Interviewer: How does a minibinder grip a patch of chorismate mutase where greasy leucines and methionines lie among charged side chains of both signs?

The target sequence is: MQTSATEAPAACAAPAASGAPEAADDVQGPEGLIAAERARIDELDARIIDLVRQRMTISETIQQARIAAGGRRLHLSREMEILDHYSQELDRPGRELAMTLLGLCRGR

The starting binder, 81 residues long, is: SEREKVVAAMKKEFAKAEGVFDGAALFTFWMENDPEEDLEDVVEEMEEIFEKKMGGMSKKTQKIVRKVLRMAKKYVKKLLQ

A model of the two together, with the target as the first chain:
Amino acid sequence: MQTSATEAPAACAAPAASGAPEAADDVQGPEGLIAAERARIDELDARIIDLVRQRMTISETIQQARIAAGGRRLHLSREMEILDHYSQELDRPGRELAMTLLGLCRGR
Amino acid sequence: SEREKVVAAMKKEFAKAEGVFDGAALFTFWMENDPEEDLEDVVEEMEEIFEKKMGGMSKKTQKIVRKVLRMAKKYVKKLLQ
Repeated sequence: MQTSATEAPAACAAPAASGAPEAADDVQGPEGLIAAERARIDELDARIIDLVRQRMTISETIQQARIAAGGRRLHLSREMEILDHYSQELDRPGRELAMTLLGLCRGR
Repeated sequence: SEREKVVAAMKKEFAKAEGVFDGAALFTFWMENDPEEDLEDVVEEMEEIFEKKMGGMSKKTQKIVRKVLRMAKKYVKKLLQ
């Protein structure tokens, strides 16, 4: 019965599956580094997509609250601020990203 | 369609201005893509935004912005008839 090992992040098991990679390269070689970094990118993409879905839900909630209060559904001066913010952080590609996000978040 | 013609005219006029404003991009995007029942609000809010920024524009750009606002208002008025 083990009491605690403080753990250090385990070195997870290398993927030494039975369908073993040819040449038995491990995670220490260049292909292993590339595979590890690709896995990190996939995780980031999953998080980005989740955040976009959360943003869409929050935007819908805000729109419904404005309609219920008798106001306009739209708030374009706020959208201008968002475009400016993304441009400041990510330059012109950031502005294009924000335009796409605003389109997704307004619904149809 | 008349909507497509108005949006194309707006883009043509904004192209005469020096540079492309974020406001111009947002305005034409929503005029092209939003449901028609929202377009009166789009035009009203964009007019407020442009009026706040008007003093920082050249006189040529001010004329272009006012012309584009008139075109968009004319189209929206037809929708509401």

Designer: It has to cover the greasy parts without leaving polar groups buried and unpartnered. All the structures and binding effects discussed here are computed predictions, not measurements.

Interviewer: In binder helix 3, Glu45 lies against target His75 and Leu76 and hydrogen-bonds to the Leu76 backbone. Does binding get worse or better with E45I?

Designer: Worse, the prediction says. Ile45 has no reliably modelled placement, but its side chain cannot hydrogen-bond, which may be the cost.

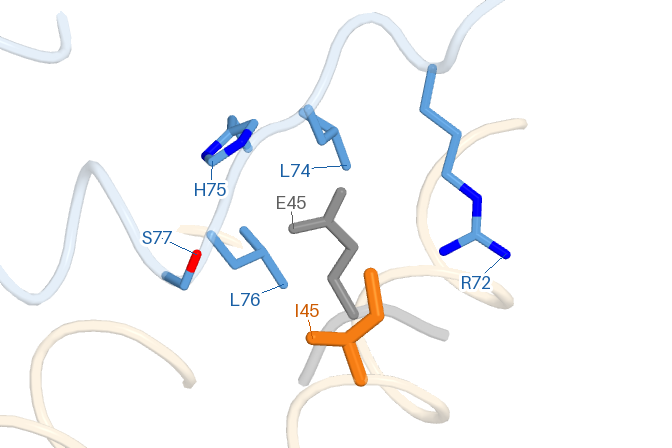
E45I near target His75 and Leu76, with the old side chain gray, the new one orange and target residues blue. Only one of the repeated predictions is pictured each time, with dashes for its possible hydrogen bonds; some don't hold up in repeat predictions, and the text doesn't count them.

Interviewer: Asp22, in binder helix 2, forms a salt bridge with target Arg95 and sits near target Asp84. Would D22N be a gain or a loss?

Designer: A predicted gain, making this the current lead. Asn22 hydrogen-bonds to target Asp84 and Ser87 while resting against Arg95. The amide probably turns repulsion between two acids into a favorable pairing.

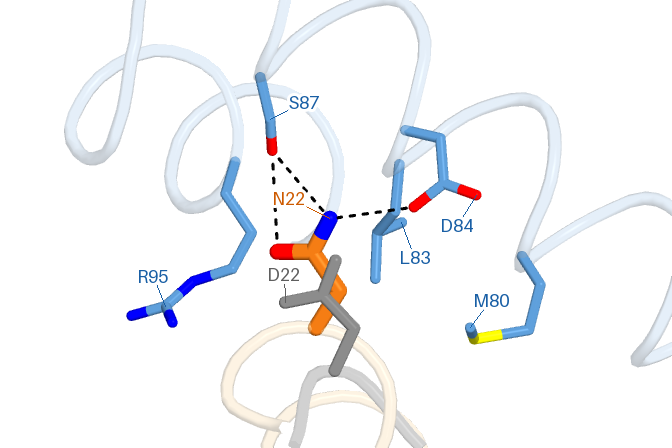
D22N with target Asp84, Ser87 and Arg95.

Interviewer: Binder Leu26, in helix 2, nestles among target Leu76, Glu79, Met80 and Leu83. Does L26W give the target a stronger partner than the current lead?

Designer: No, a weaker one, as modelled. Trp26 reaches target Met99 and Leu102 but leaves Leu76, and binder Trp30 loses target Glu79 and Leu102. The two large rings may compete for space.

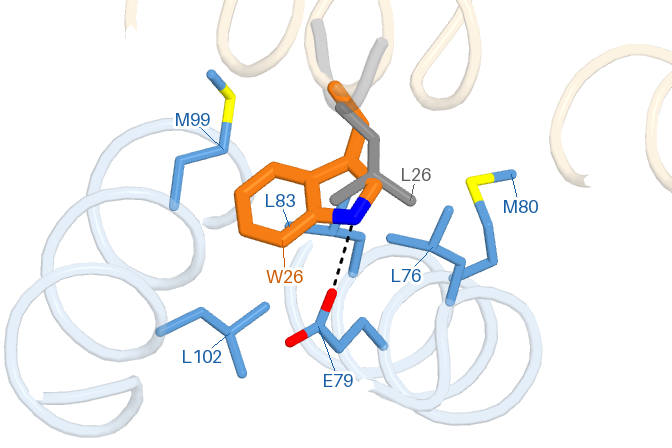
L26W with target Leu76, Glu79, Met99 and Leu102.

Interviewer: Binder Asn22 bonds to target Asp84 and Ser87. With N22Y, would you call the binder stronger or weaker?

Designer: Far weaker, by prediction. The new contacts are too uncertain to describe; plausibly, a bulky ring cannot reproduce the compact amide's hydrogen bonds.

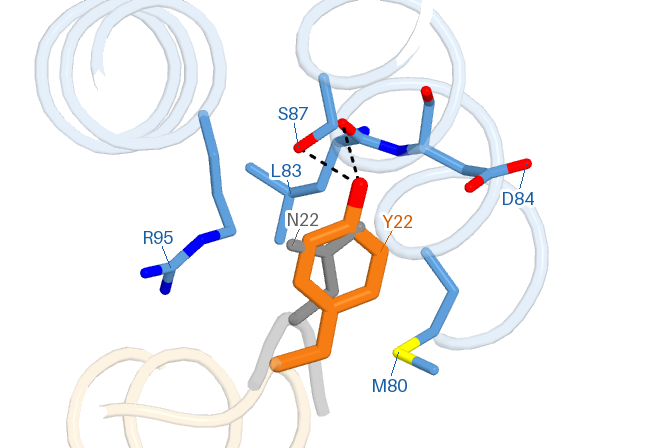
N22Y with target Asp84, Ser87 and Arg95.

Interviewer: Binder Glu45 still bonds to the backbone of target Leu76. Is binding worse or better with E45Q?

Designer: Better, most likely, and this design becomes the current lead. Gln45 keeps that bond, adds one to the target's Leu74 backbone and touches Arg72. An amide both donates and accepts hydrogen bonds, which may suit this stretch of backbone.

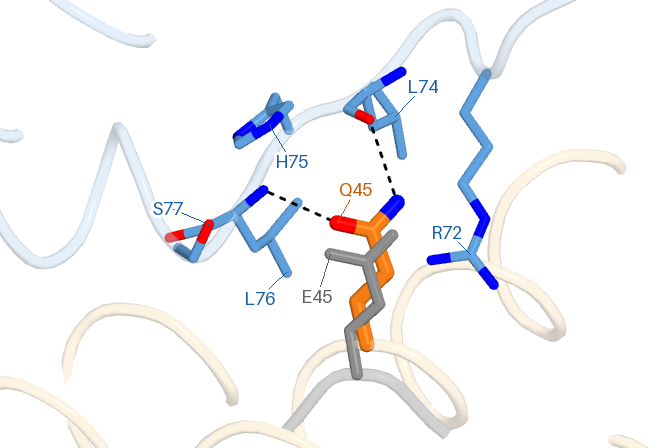
E45Q with target Arg72, Leu74 and Leu76.

Interviewer: Phe29, in binder helix 2, covers target Met99 and Gly103. Is F29Y a gain or a loss?

Designer: Neither one is predicted, so Phe29 stays. Tyr29 contacts only Met99, and its hydroxyl finds no evident partner.

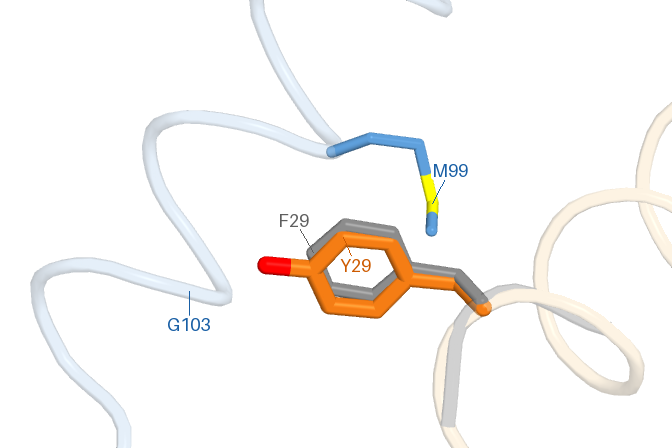
F29Y with target Met99 and Gly103.

Interviewer: Does L26I, at the binder leucine touching target Leu76, Glu79, Met80 and Leu83, make a stronger partner?

Designer: No, a weaker one is expected. Ile26 trades target Leu76 for Met99. The size is unchanged, so branching closer to the backbone probably spoils the fit.

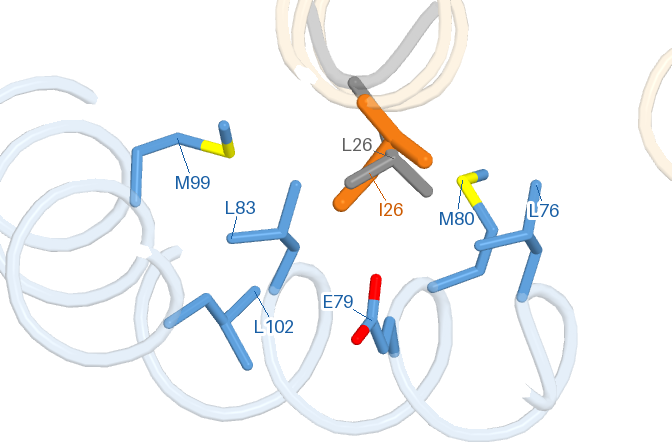
L26I with target Leu76, Met80, Leu83 and Met99.

Interviewer: Asp41, in binder helix 3, makes a salt bridge with target Arg72. Would D41F leave the binder stronger or weaker?

Designer: Weaker, in the model. Phe41 touches target Arg72 and Leu74, but the bridge disappears. So do binder Glu44's bridge to Arg72 and Gln45's bond to Leu74. Greasy contact apparently cannot repay the loss of that polar network.

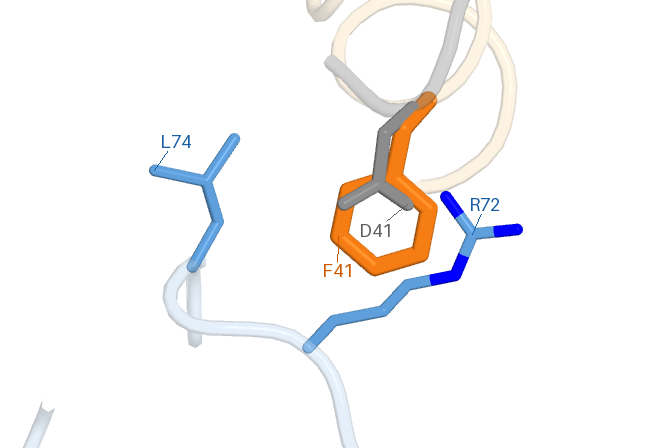
D41F with target Arg72 and Leu74.

Interviewer: Lys53, in binder helix 3, just grazes target Met80. Does K53L make binding worse or better?

Designer: Most likely neither, and Lys53 stays. Leu53 also only brushes Met80, presumably too lightly for its greasiness to count.

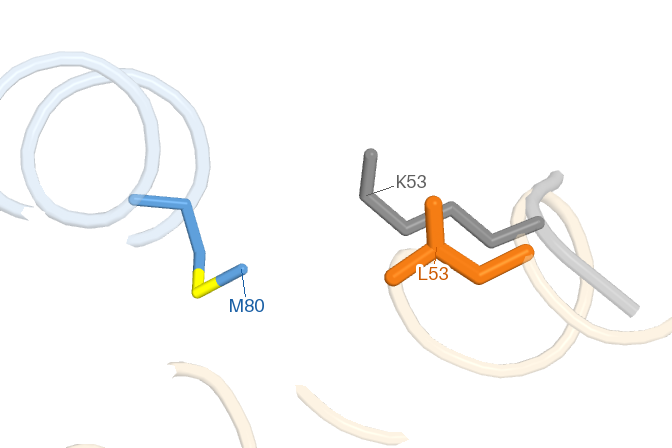
K53L with target Met80.

Interviewer: Phe21, in binder helix 2, has only glancing contact with target Arg95. Would F21E be a gain or a loss?

Designer: A computed gain, carried into the current lead. Glu21 hardly reaches Arg95 either, so the contacts do not explain the result.

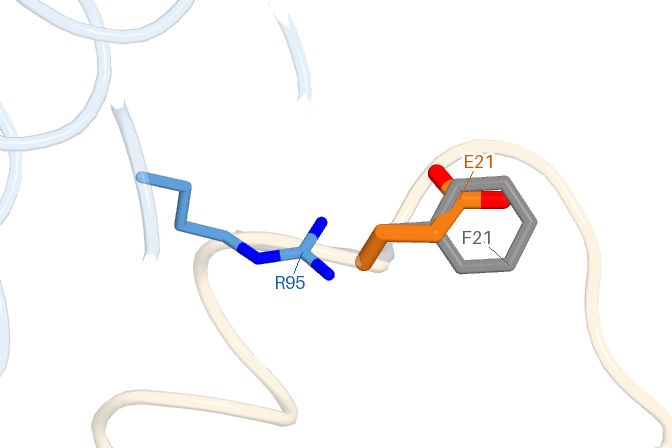
F21E with target Arg95.

Interviewer: Binder Gln45 bonds to the target backbone at Leu74 and Leu76. Does Q45S offer a stronger partner?

Designer: No, an equivalent one by prediction, so Gln45 stays. Ser45 gives up both bonds but hydrogen-bonds to target Arg72 and still touches Leu76. With glutamate and isoleucine ranking lower, the preference seems to be for a neutral polar group.

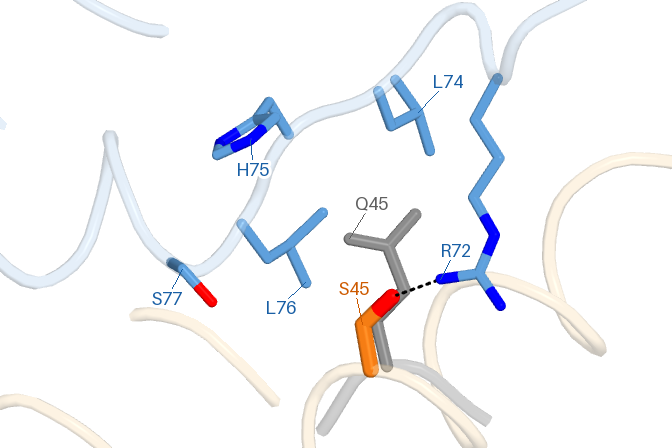
Q45S with target Arg72, Leu74 and Leu76.

Interviewer: Trp30, in binder helix 2, hydrogen-bonds to target Glu79 and leans on Leu102 and Arg106. Is the binder stronger or weaker after W30T?

Designer: Stronger, as modelled, and it becomes the current lead. Thr30 leaves Glu79 and Leu102 and hydrogen-bonds to Arg106. Binder Phe29 now meets Arg106 too, and binder Val42 meets target Leu76. Less bulk may let those neighbors settle closer.

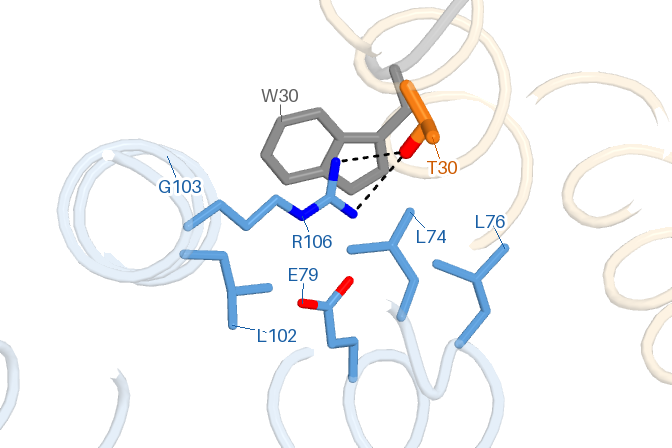
W30T with target Glu79, Leu102 and Arg106.

Interviewer: Gly23, in binder helix 2, scarcely reaches target Met80. Does binding get worse or better with G23S?

Designer: Most likely neither, so Gly23 remains. Ser23 rests against Met80, and binder Glu21 and Ala25 engage target Arg95, but binder Asn22 loses target Leu83. These shifts may offset one another.

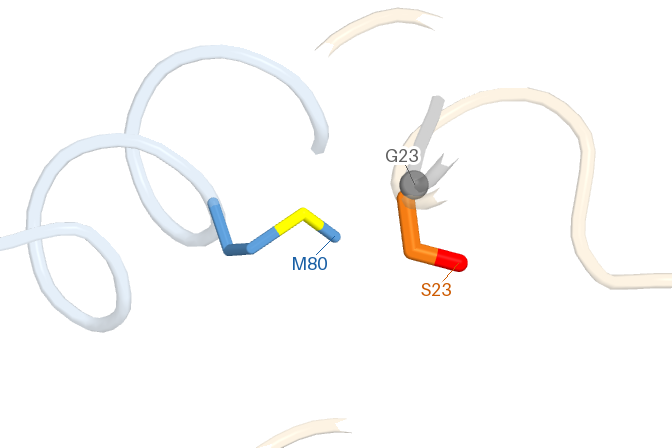
G23S with target Met80.

Interviewer: Binder Glu21 only skims target Arg95. Is E21Q a gain or a loss?

Designer: Neither one, as computed, and Glu21 stays. Gln21 makes equally faint contact. This suggests that F21E owes more to removing phenylalanine than to adding charge.

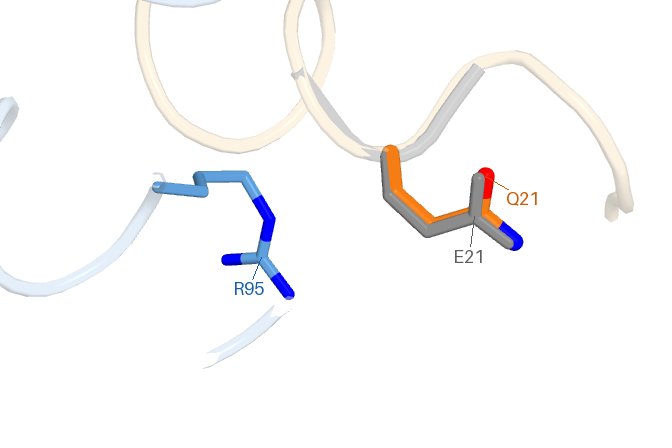
E21Q with target Arg95.

Interviewer: Ala25, in binder helix 2, sits against target Met99. Does A25K give the target a stronger partner?

Designer: No, an equivalent one is predicted, so Ala25 remains. Lys25 keeps Met99 and forms a salt bridge with target Glu96, while binder Phe29 loses target Arg106. The bridge may add little because water competes for both charges.

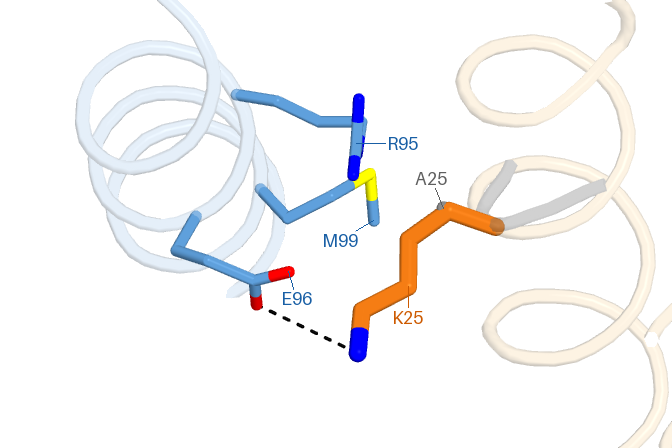
A25K with target Glu96 and Met99.

Interviewer: Binder Leu26 now contacts target Leu76, Glu79, Met80, Leu83 and Met99. Would you call L26Y stronger or weaker?

Designer: Far weaker, in the prediction. Tyr26 hydrogen-bonds to target Glu79 and Arg106 but loses Leu76, while binder Phe29 and Thr30 both lose Arg106. Like tryptophan and isoleucine, tyrosine gives up Leu76, suggesting that leucine's shape matters more than extra bonds.

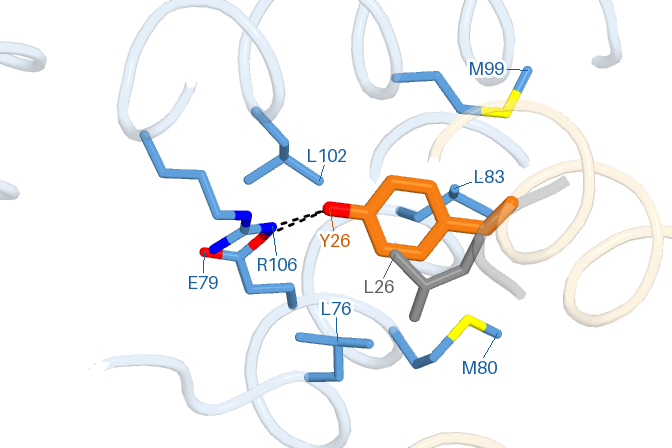
L26Y with target Leu76, Glu79 and Arg106.

Interviewer: Which design ranks highest overall?

Designer: The one carrying F21E, D22N, W30T and E45Q. It is predicted to bind far better than the start, with a confidently modelled interface.

Its sequence is: SEREKVVAAMKKEFAKAEGVENGAALFTFTMENDPEEDLEDVVEQMEEIFEKKMGGMSKKTQKIVRKVLRMAKKYVKKLLQ

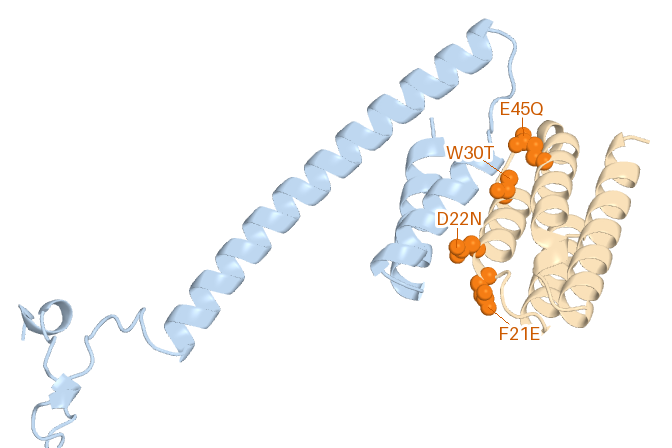
The final complex, with the target pale blue, the binder pale orange and side chains that differ from the start as orange spheres.

Interviewer: What does this target want from a binder?

Designer: The predictions favor a closely fitted greasy center. Binder Leu26 sits among target Leu76, Met80, Leu83 and Met99. Binder Phe29 also covers Met99, while binder Val42, Met46 and Ile49 gather around Leu76.

Around that center, they favor neutral hydrogen-bonding side chains on the binder: asparagine at 22 for target Asp84 and Ser87, threonine at 30 for target Arg106, and glutamine or serine at 45 beside the target's loop. Binder Asp34, Asp38, Asp41 and Glu44 supply acids for the target's arginines, and binder position 21 does better with a polar side chain.

The binder changes they disfavor are rings or early branching at 26, an acid or tyrosine at 22, tryptophan at 30, and greasy replacements at 41 or 45.